Engineer: The target is a DUF7683 domain-containing protein from Bacteroidota, and the binder is an antibody Fv with a heavy chain (HC) and a light chain (LC).
Target sequence: MKRYTIENLLRVDKCILEFAKESEEFIREFRINEISLETLKTIFVSEPNDDELYLSYGINELQAETINKNLNTQIEFDFGKFEYYFQQYGEYKEIEKASL
Starting design: VH: QVQLQQSGPDVVRPGVSVKISCKGSGYTFGLVYVHWVKQSHAKSLEWIGVIDPQFLDTKYNQKFKGKAAITVDKSSSTAYLELARLTSEDSAIYYCASKFKALTRAYWGQGTSVTVSS VL: DIVLTQSPATLSVTPGDSVSLSCRASQTIGNNLHWYQQKSHESPRLLIKYASKLMSGIPSRFSGSGSGTDFTLSINSVETEDFGMYFCQQEDDLPLTFGAGTKLELK

Folding the sequences together gives this model.
Amino acid sequence: MKRYTIENLLRVDKCILEFAKESEEFIREFRINEISLETLKTIFVSEPNDDELYLSYGINELQAETINKNLNTQIEFDFGKFEYYFQQYGEYKEIEKASL
Amino acid sequence: QVQLQQSGPDVVRPGVSVKISCKGSGYTFGLVYVHWVKQSHAKSLEWIGVIDPQFLDTKYNQKFKGKAAITVDKSSSTAYLELARLTSEDSAIYYCASKFKALTRAYWGQGTSVTVSS
Amino acid sequence: DIVLTQSPATLSVTPGDSVSLSCRASQTIGNNLHWYQQKSHESPRLLIKYASKLMSGIPSRFSGSGSGTDFTLSINSVETEDFGMYFCQQEDDLPLTFGAGTKLELK
């Protein structure tokens, strides 16, 4: 099994995921990389042992307003129809033994 | 649209290995857990295990340790299930299912039939 | 492992009948019980999450109840599209486990 480690990490993307409220159908992803992780730590209360916010965090209306104040392009939240989650994910370089 | 496409059916002899693929599209692959489920005789469903493609963290049903190996290729958004040393008891339909981490809904592949003929 | 026991194994009914499918857990699982429908040659489809929460797009004739160890899936006025297999699945502890299923079929 290939290992994805911090040494192989190219970048971390921060996003908001939009789901249909009752069906849980995935609708779209909004990238929020312009908001620093430090700012996001003031918005979300971390779960135990998740100081870097690597788990998925539900977004309420107040948190959504605060997020929008930190964005150049506003996200049109519709809590009547959708649920929203903050999540991070990493992009990694391949660690394969090339024939070189 | 979230879609999971599995590799085609396999008919194999006892004692060999098989590797089933499950390609995801319509979402970012690192955002979900990928589960594998075995269905024997169209009724019996057994959970094989799960992988988190973000951290390559795997958990297996103890029944399938030594039988099954779950891996991923993030660059192709594909999860794999490898089954070793096949016997007739391994003949089944195998499903992949992707599930966003905070939610209950799973997106299922179409299933892959494995037939072990003696 | 948490064993889920479904009964009956088969229900033979006429469209319009109302039915109940039982799922019993070998230990308390709170409401961590989900119901799936599987029609011939199809992947499982989530009907009800957390014992009683109906998924959007699932007809209102479906409902779920129960907690702890005893769970019920009810179908009011069965329609021909409802025939197939019904599985319960628990998410309280690993390994995740399924019941053996109830087949709903035309009488």
How does the starting design sit? Residues are counted straight along each chain, not by an antibody scheme.

Analyst: The structures and the binding effects discussed here all come from computation; none has been measured. In the starting model, the heavy chain does most of the work. In CDR-H3, HC Phe100 lies against the target's Phe19 and Phe26, and HC Leu103 reaches Phe19, Glu24 and Tyr85. HC Arg105 and HC Tyr107 engage the acidic stretch around the target's Glu24 and Glu25. CDR-H1 meets the target's strands: HC Thr28 hydrogen-bonds to Glu29 and HC Leu31 rests on Leu17 and Gln87. CDR-H2 adds HC Gln54 against Tyr89 and HC Leu56 against Arg3 and Tyr4. The light chain contributes a salt bridge from LC Lys49 to Glu24, and LC Ser56 touches Glu22 and Ser23.

Engineer: The first round pairs two CDR-H1 mutations, HC p.Thr28Val and HC p.Leu31His. What do they do?

Analyst: Together they are expected to hurt, so the starting design stays the best design so far. Before the change, Thr28 bonds to the target's Glu29 and touches Tyr89, while Leu31 covers Leu17 and Gln87 and its backbone bonds to Gln87. The changed pair has no reliable model, so its new contacts are unknown. A plausible reason is that valine cannot hydrogen-bond through its side chain and histidine is more polar than leucine, but the round cannot say which mutation matters more.

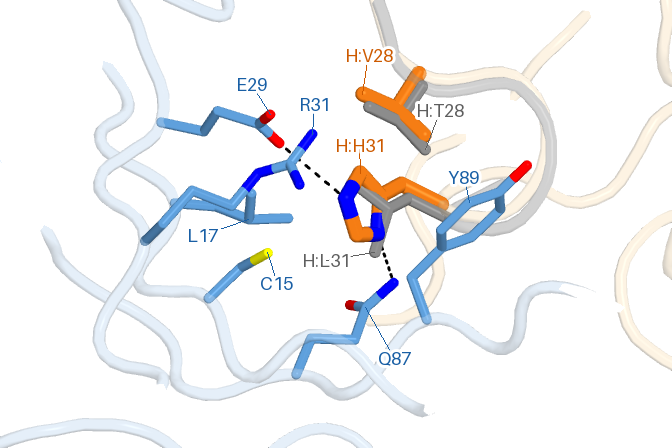
Close-up of HC p.Thr28Val and HC p.Leu31His with the target's Cys15, Leu17, Glu29, Arg31, Gln87 and Tyr89; the old side chains are gray, the new ones orange and the target's residues blue. Here and below, any dashes link polar atoms that lie close in one sampled model; the description keeps to bonds found in a majority of the models.

Engineer: Next is CDR-H3, with HC p.Arg105Gln on the starting design. How does it fare?

Analyst: It underperforms in silico and is not kept. Arg105 forms a salt bridge with the target's Glu25, and its side chain bonds to the backbone of Ser23. Gln105 keeps the backbone bond to Glu24 and some contact there, but loses the rest. The likely reason is charge: neutral glutamine cannot pair with an acidic residue as arginine can.

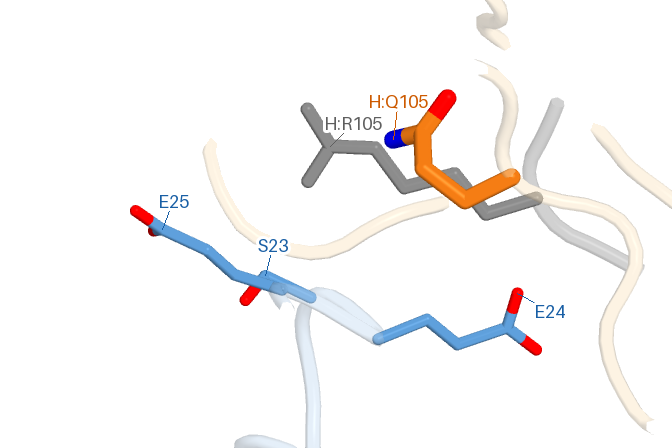
Close-up of HC p.Arg105Gln with the target's Ser23, Glu24 and Glu25.

Engineer: Two positions along is HC p.Tyr107Arg, which brings a positive charge near the same acids. Does that work?

Analyst: This one is computed to be unfavorable, and the starting design still leads. Tyr107 bonds to the target's Glu25, lies against it, and also bonds to the backbone of Phe26. No trustworthy placement exists for Arg107. Perhaps the tyrosine's aromatic ring matters here, since a positive charge near Glu25 does not make up for losing it.

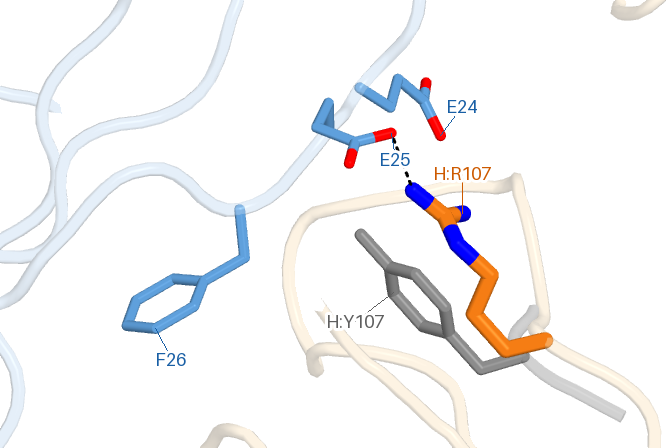
Close-up of HC p.Tyr107Arg with the target's Glu24, Glu25 and Phe26.

Engineer: This round combines HC p.Gly30Ser in CDR-H1 with HC p.Arg105Lys in CDR-H3. What is the verdict?

Analyst: The pair is expected to enhance affinity, and both mutations carry forward. Gly30 has no steady contact, whereas Ser30 touches the target's Tyr89. Lys105 gives up the bond to Ser23 but keeps the salt bridge with Glu25 and the backbone bond to Glu24. Elsewhere, HC Leu31 gains Cys15 and LC Lys49 now lies against Glu24. Lysine's retained charge probably suits the acids, but the gain cannot be assigned to either mutation.

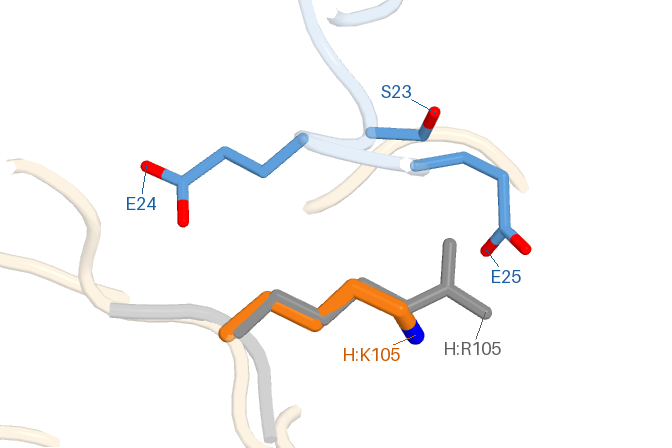
Close-up of HC p.Arg105Lys with the target's Ser23, Glu24 and Glu25.

Engineer: On that new best, CDR-H2 changes through HC p.Gln54Phe. What follows?

Analyst: The mutation outperforms the best design so far in silico and takes its place. Gln54 touches only the target's Tyr89. Phe54 reaches Tyr54, Tyr89 and Gly90, and its backbone bonds to Tyr92. A larger aromatic side chain probably fits better beside these tyrosines than a polar glutamine does.

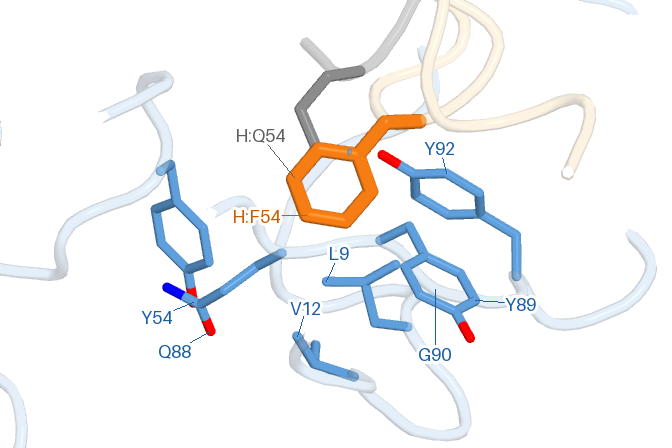
Close-up of HC p.Gln54Phe with the target's Leu9, Val12, Tyr54, Gln88, Tyr89, Gly90 and Tyr92.

Engineer: Now the light chain: LC p.Ser52Thr, in CDR-L2. Any effect?

Analyst: It is computed to be neutral, and the best design so far is unchanged. Neither Ser52 nor Thr52 holds a steady contact with the target, which would explain why one small polar residue does as well as the other.

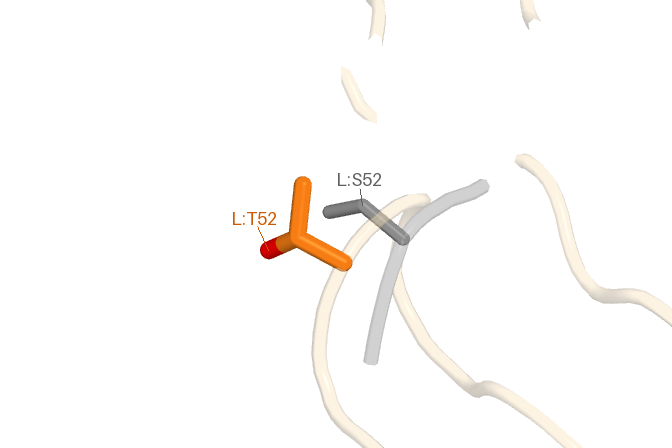
Close-up of LC p.Ser52Thr, with no target residue close enough to be drawn.

Engineer: Back in CDR-H2, the mutation is HC p.Thr58Met. Does the longer, less polar side chain change anything?

Analyst: No clear change is expected, so Thr58 stays. Neither residue makes a steady contact of its own. LC Met55 picks up the target's Ser23 in the new model, but that does not translate into a predicted gain.

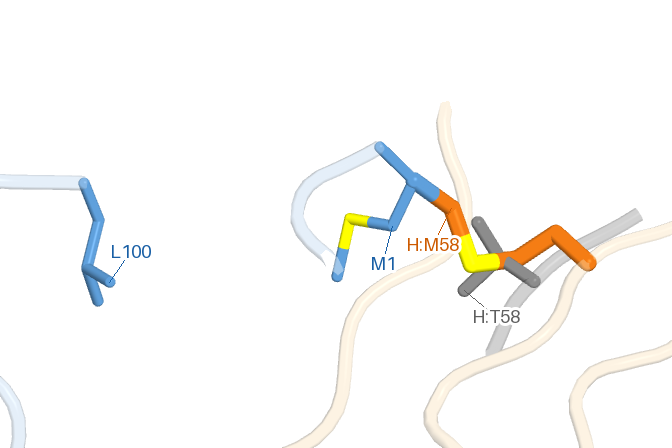
Close-up of HC p.Thr58Met with the target's Met1 and Leu100.

Engineer: Another pair: HC p.Gly26Ala in CDR-H1 and HC p.Phe100His in CDR-H3. How do they score against the best design so far?

Analyst: They are expected to reduce affinity by a large margin, and neither is kept. Gly26 has only a marginal contact with the target's Phe26. Phe100 is well placed, against Leu17, Phe19 and Phe26. The double mutant gives no dependable pose. Polar histidine probably suits those apolar neighbors poorly, though the round does not separate its effect from that of Ala26.

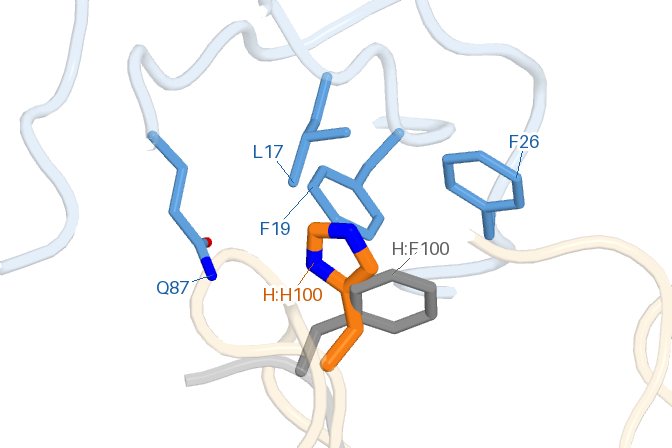
Close-up of HC p.Phe100His, laid onto the earlier design's pose, with the target's Leu17, Phe19, Phe26 and Gln87.

Engineer: The next mutation is HC p.Leu103Met, also in CDR-H3. What happens?

Analyst: It is expected to help, and Met103 joins the best design so far. Both side chains touch the target's Phe19, Glu24 and Tyr85, so the listed contacts do not explain the gain. Methionine is apolar like leucine but more flexible, which may let it settle better.

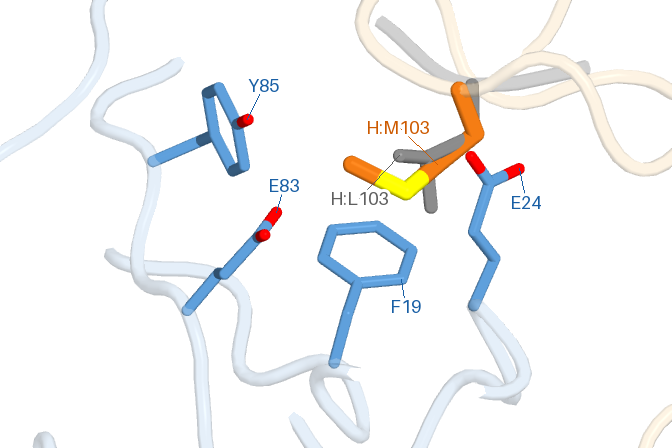
Close-up of HC p.Leu103Met with the target's Phe19, Glu24, Glu83 and Tyr85.

Engineer: At HC position 100 the mutation is now HC p.Phe100Tyr, which keeps the ring and adds a hydroxyl. Is that tolerated?

Analyst: It is computed to be strongly unfavorable, so Phe100 remains. Tyr100 still meets the target's Leu17, Phe19 and Phe26. HC Pro53 gains a backbone bond to Tyr92, while HC Tyr27 loses Phe26. The added polar hydroxyl is probably unwelcome among apolar residues.

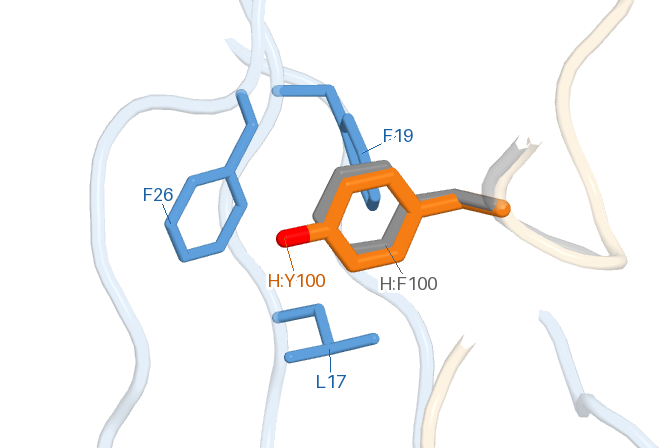
Close-up of HC p.Phe100Tyr with the target's Leu17, Phe19 and Phe26.

Engineer: In CDR-L3, the mutation is LC p.Pro95Ile. What does the prediction say?

Analyst: Favorable: it is expected to enhance affinity, and Ile95 is carried forward. Neither residue steadily touches the target. The new contacts lie on the heavy chain, where Asp57 and Lys59 reach the target's Met1 and Lys101 reaches Gln87. Any benefit therefore looks indirect, and the contacts do not show how it arises.

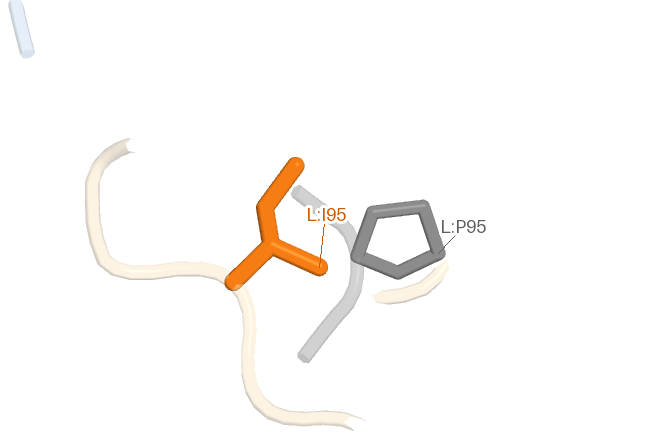
Close-up of LC p.Pro95Ile, with no target residue close enough to be drawn.

Engineer: HC Lys59 now touches the target, and this round applies HC p.Lys59Leu. Does it matter?

Analyst: The change is computed to be neutral and is not adopted. Lys59 lies against the target's Met1; Leu59 barely reaches it. Three other contacts also disappear: HC Lys101 with Gln87, LC Lys49's packing on Glu24, and a backbone bond between LC Ser56 and Glu22. Since the prediction holds steady, these contacts probably contribute little.

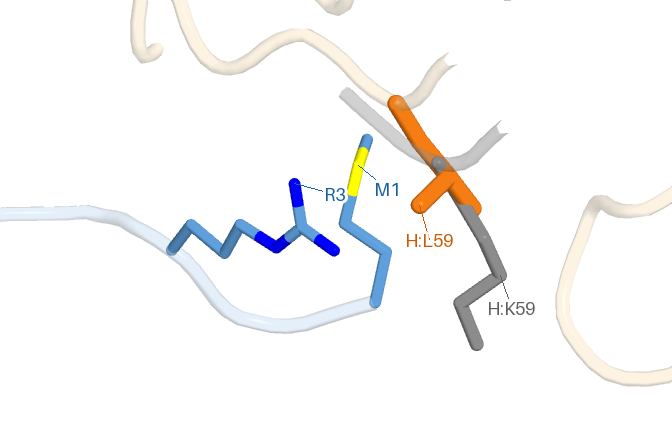
Close-up of HC p.Lys59Leu with the target's Met1 and Arg3.

Engineer: LC p.Leu94Gly removes a whole side chain in CDR-L3. What is the result?

Analyst: About even with the best design so far, which keeps Leu94. The leucine touches the target's Met1 and the glycine touches nothing steadily. HC Phe55 also loses Tyr4, and HC Lys101 loses Gln87. The contact with Met1 is probably worth little.

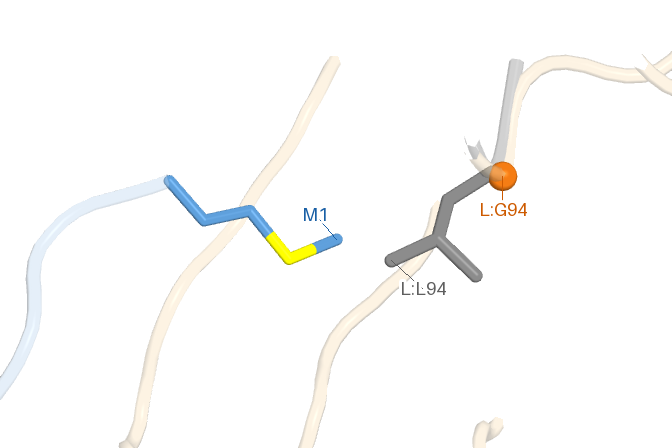
Close-up of LC p.Leu94Gly with the target's Met1.

Engineer: HC p.Phe100Tyr comes up again, now with LC Ile95 in the background. Is the answer the same?

Analyst: It is again expected to hurt, plainly though less severely than before, and Phe100 stays. Tyr100 keeps Leu17, Phe19 and Phe26 on the target. HC Phe54 gains Leu9, while HC Tyr27 loses Phe26 and HC Lys101 loses Gln87. The same inference holds: a hydroxyl seems a poor match for this apolar spot.

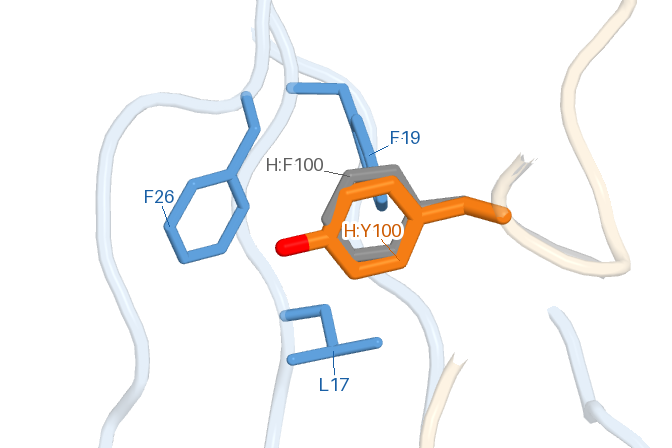
Close-up of HC p.Phe100Tyr, with LC Ile95 in the background, and the target's Leu17, Phe19 and Phe26.

Engineer: In CDR-H2, HC p.Phe55Trp swaps one aromatic residue for a larger one. Better or worse?

Analyst: Neither; the two are predicted to be about equal, and Phe55 is retained. Phe55 touches the target's Arg3, Tyr4 and Tyr54, but Trp55 keeps only Tyr54, and HC Asp57 loses Met1. Aromatic character is preserved, which may be why the lost contacts cost so little.

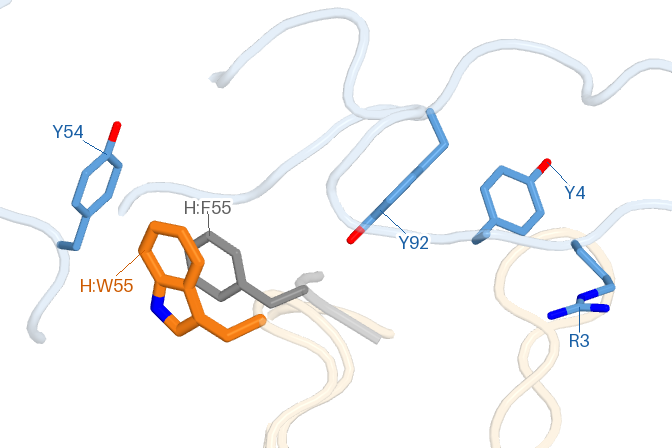
Close-up of HC p.Phe55Trp with the target's Arg3, Tyr4, Tyr54 and Tyr92.

Engineer: HC p.Lys105Arg restores the original residue at that position. What does it do in this background?

Analyst: It makes no clear difference in silico, so Lys105 stays. Arg105 regains the bond to the backbone of the target's Ser23 and still touches Glu24 and Glu25, but the modelled salt bridge with Glu25 is gone. HC Asp57 gains a salt bridge with Arg3 and loses Met1, which HC Lys59 also loses; HC Phe55 loses Tyr4. Both residues are positively charged, which probably explains why they are interchangeable here.

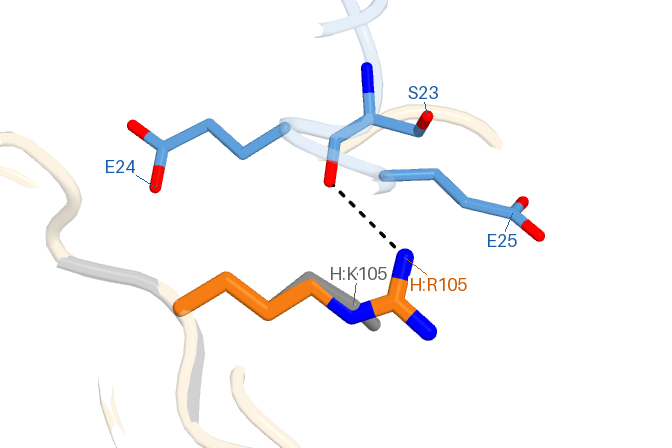
Close-up of HC p.Lys105Arg with the target's Ser23, Glu24 and Glu25.

Engineer: Which design comes out on top overall?

Analyst: The one carrying HC Ser30, Phe54, Met103 and Lys105 plus LC Ile95. It is predicted to be far better than the starting design.
Best design overall: VH: QVQLQQSGPDVVRPGVSVKISCKGSGYTFSLVYVHWVKQSHAKSLEWIGVIDPFFLDTKYNQKFKGKAAITVDKSSSTAYLELARLTSEDSAIYYCASKFKAMTKAYWGQGTSVTVSS VL: DIVLTQSPATLSVTPGDSVSLSCRASQTIGNNLHWYQQKSHESPRLLIKYASKLMSGIPSRFSGSGSGTDFTLSINSVETEDFGMYFCQQEDDLILTFGAGTKLELK

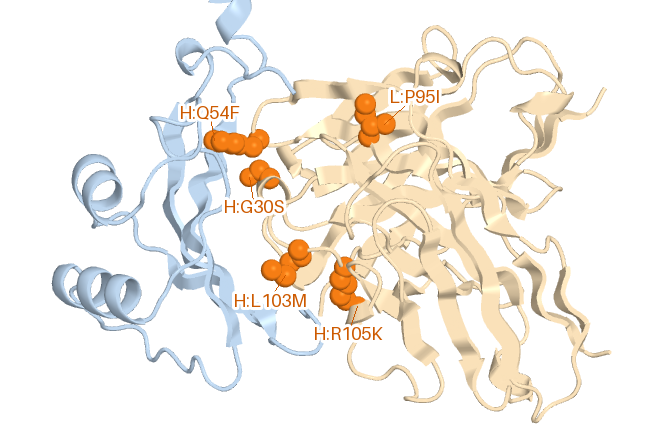
The whole final complex, with the target pale blue, the binder pale orange and the side chains that differ from the start shown as orange spheres.

Engineer: So what does this target want from a binder?

Analyst: The predictions favor a heavy chain that matches an apolar patch beside an acidic one. HC position 100 should stay phenylalanine, against the target's Leu17, Phe19 and Phe26: tyrosine is unfavorable in both backgrounds, and histidine fails alongside Ala26. Position 103 favors an apolar side chain, methionine over leucine. Position 105 needs a positive charge near Glu24 and Glu25; lysine and arginine look equivalent, and glutamine is worse. Position 107 favors tyrosine over arginine, so charge alone is not enough near those acids.

In CDR-H2, position 54 favors phenylalanine over glutamine beside Tyr54 and Tyr89, while position 55 accepts either phenylalanine or tungsten-sized bulk in the form of tryptophan. In CDR-H1, keeping Thr28 and Leu31 is the cautious choice, since they are only tested together, and Ser30 is promising but arrives with Lys105. LC Ile95 is favored for reasons the contacts leave open. HC positions 58 and 59 and LC positions 52 and 94 tolerate the changes tried, so they offer little leverage. Above all, avoid polar groups at HC position 100 and loss of charge at HC position 105.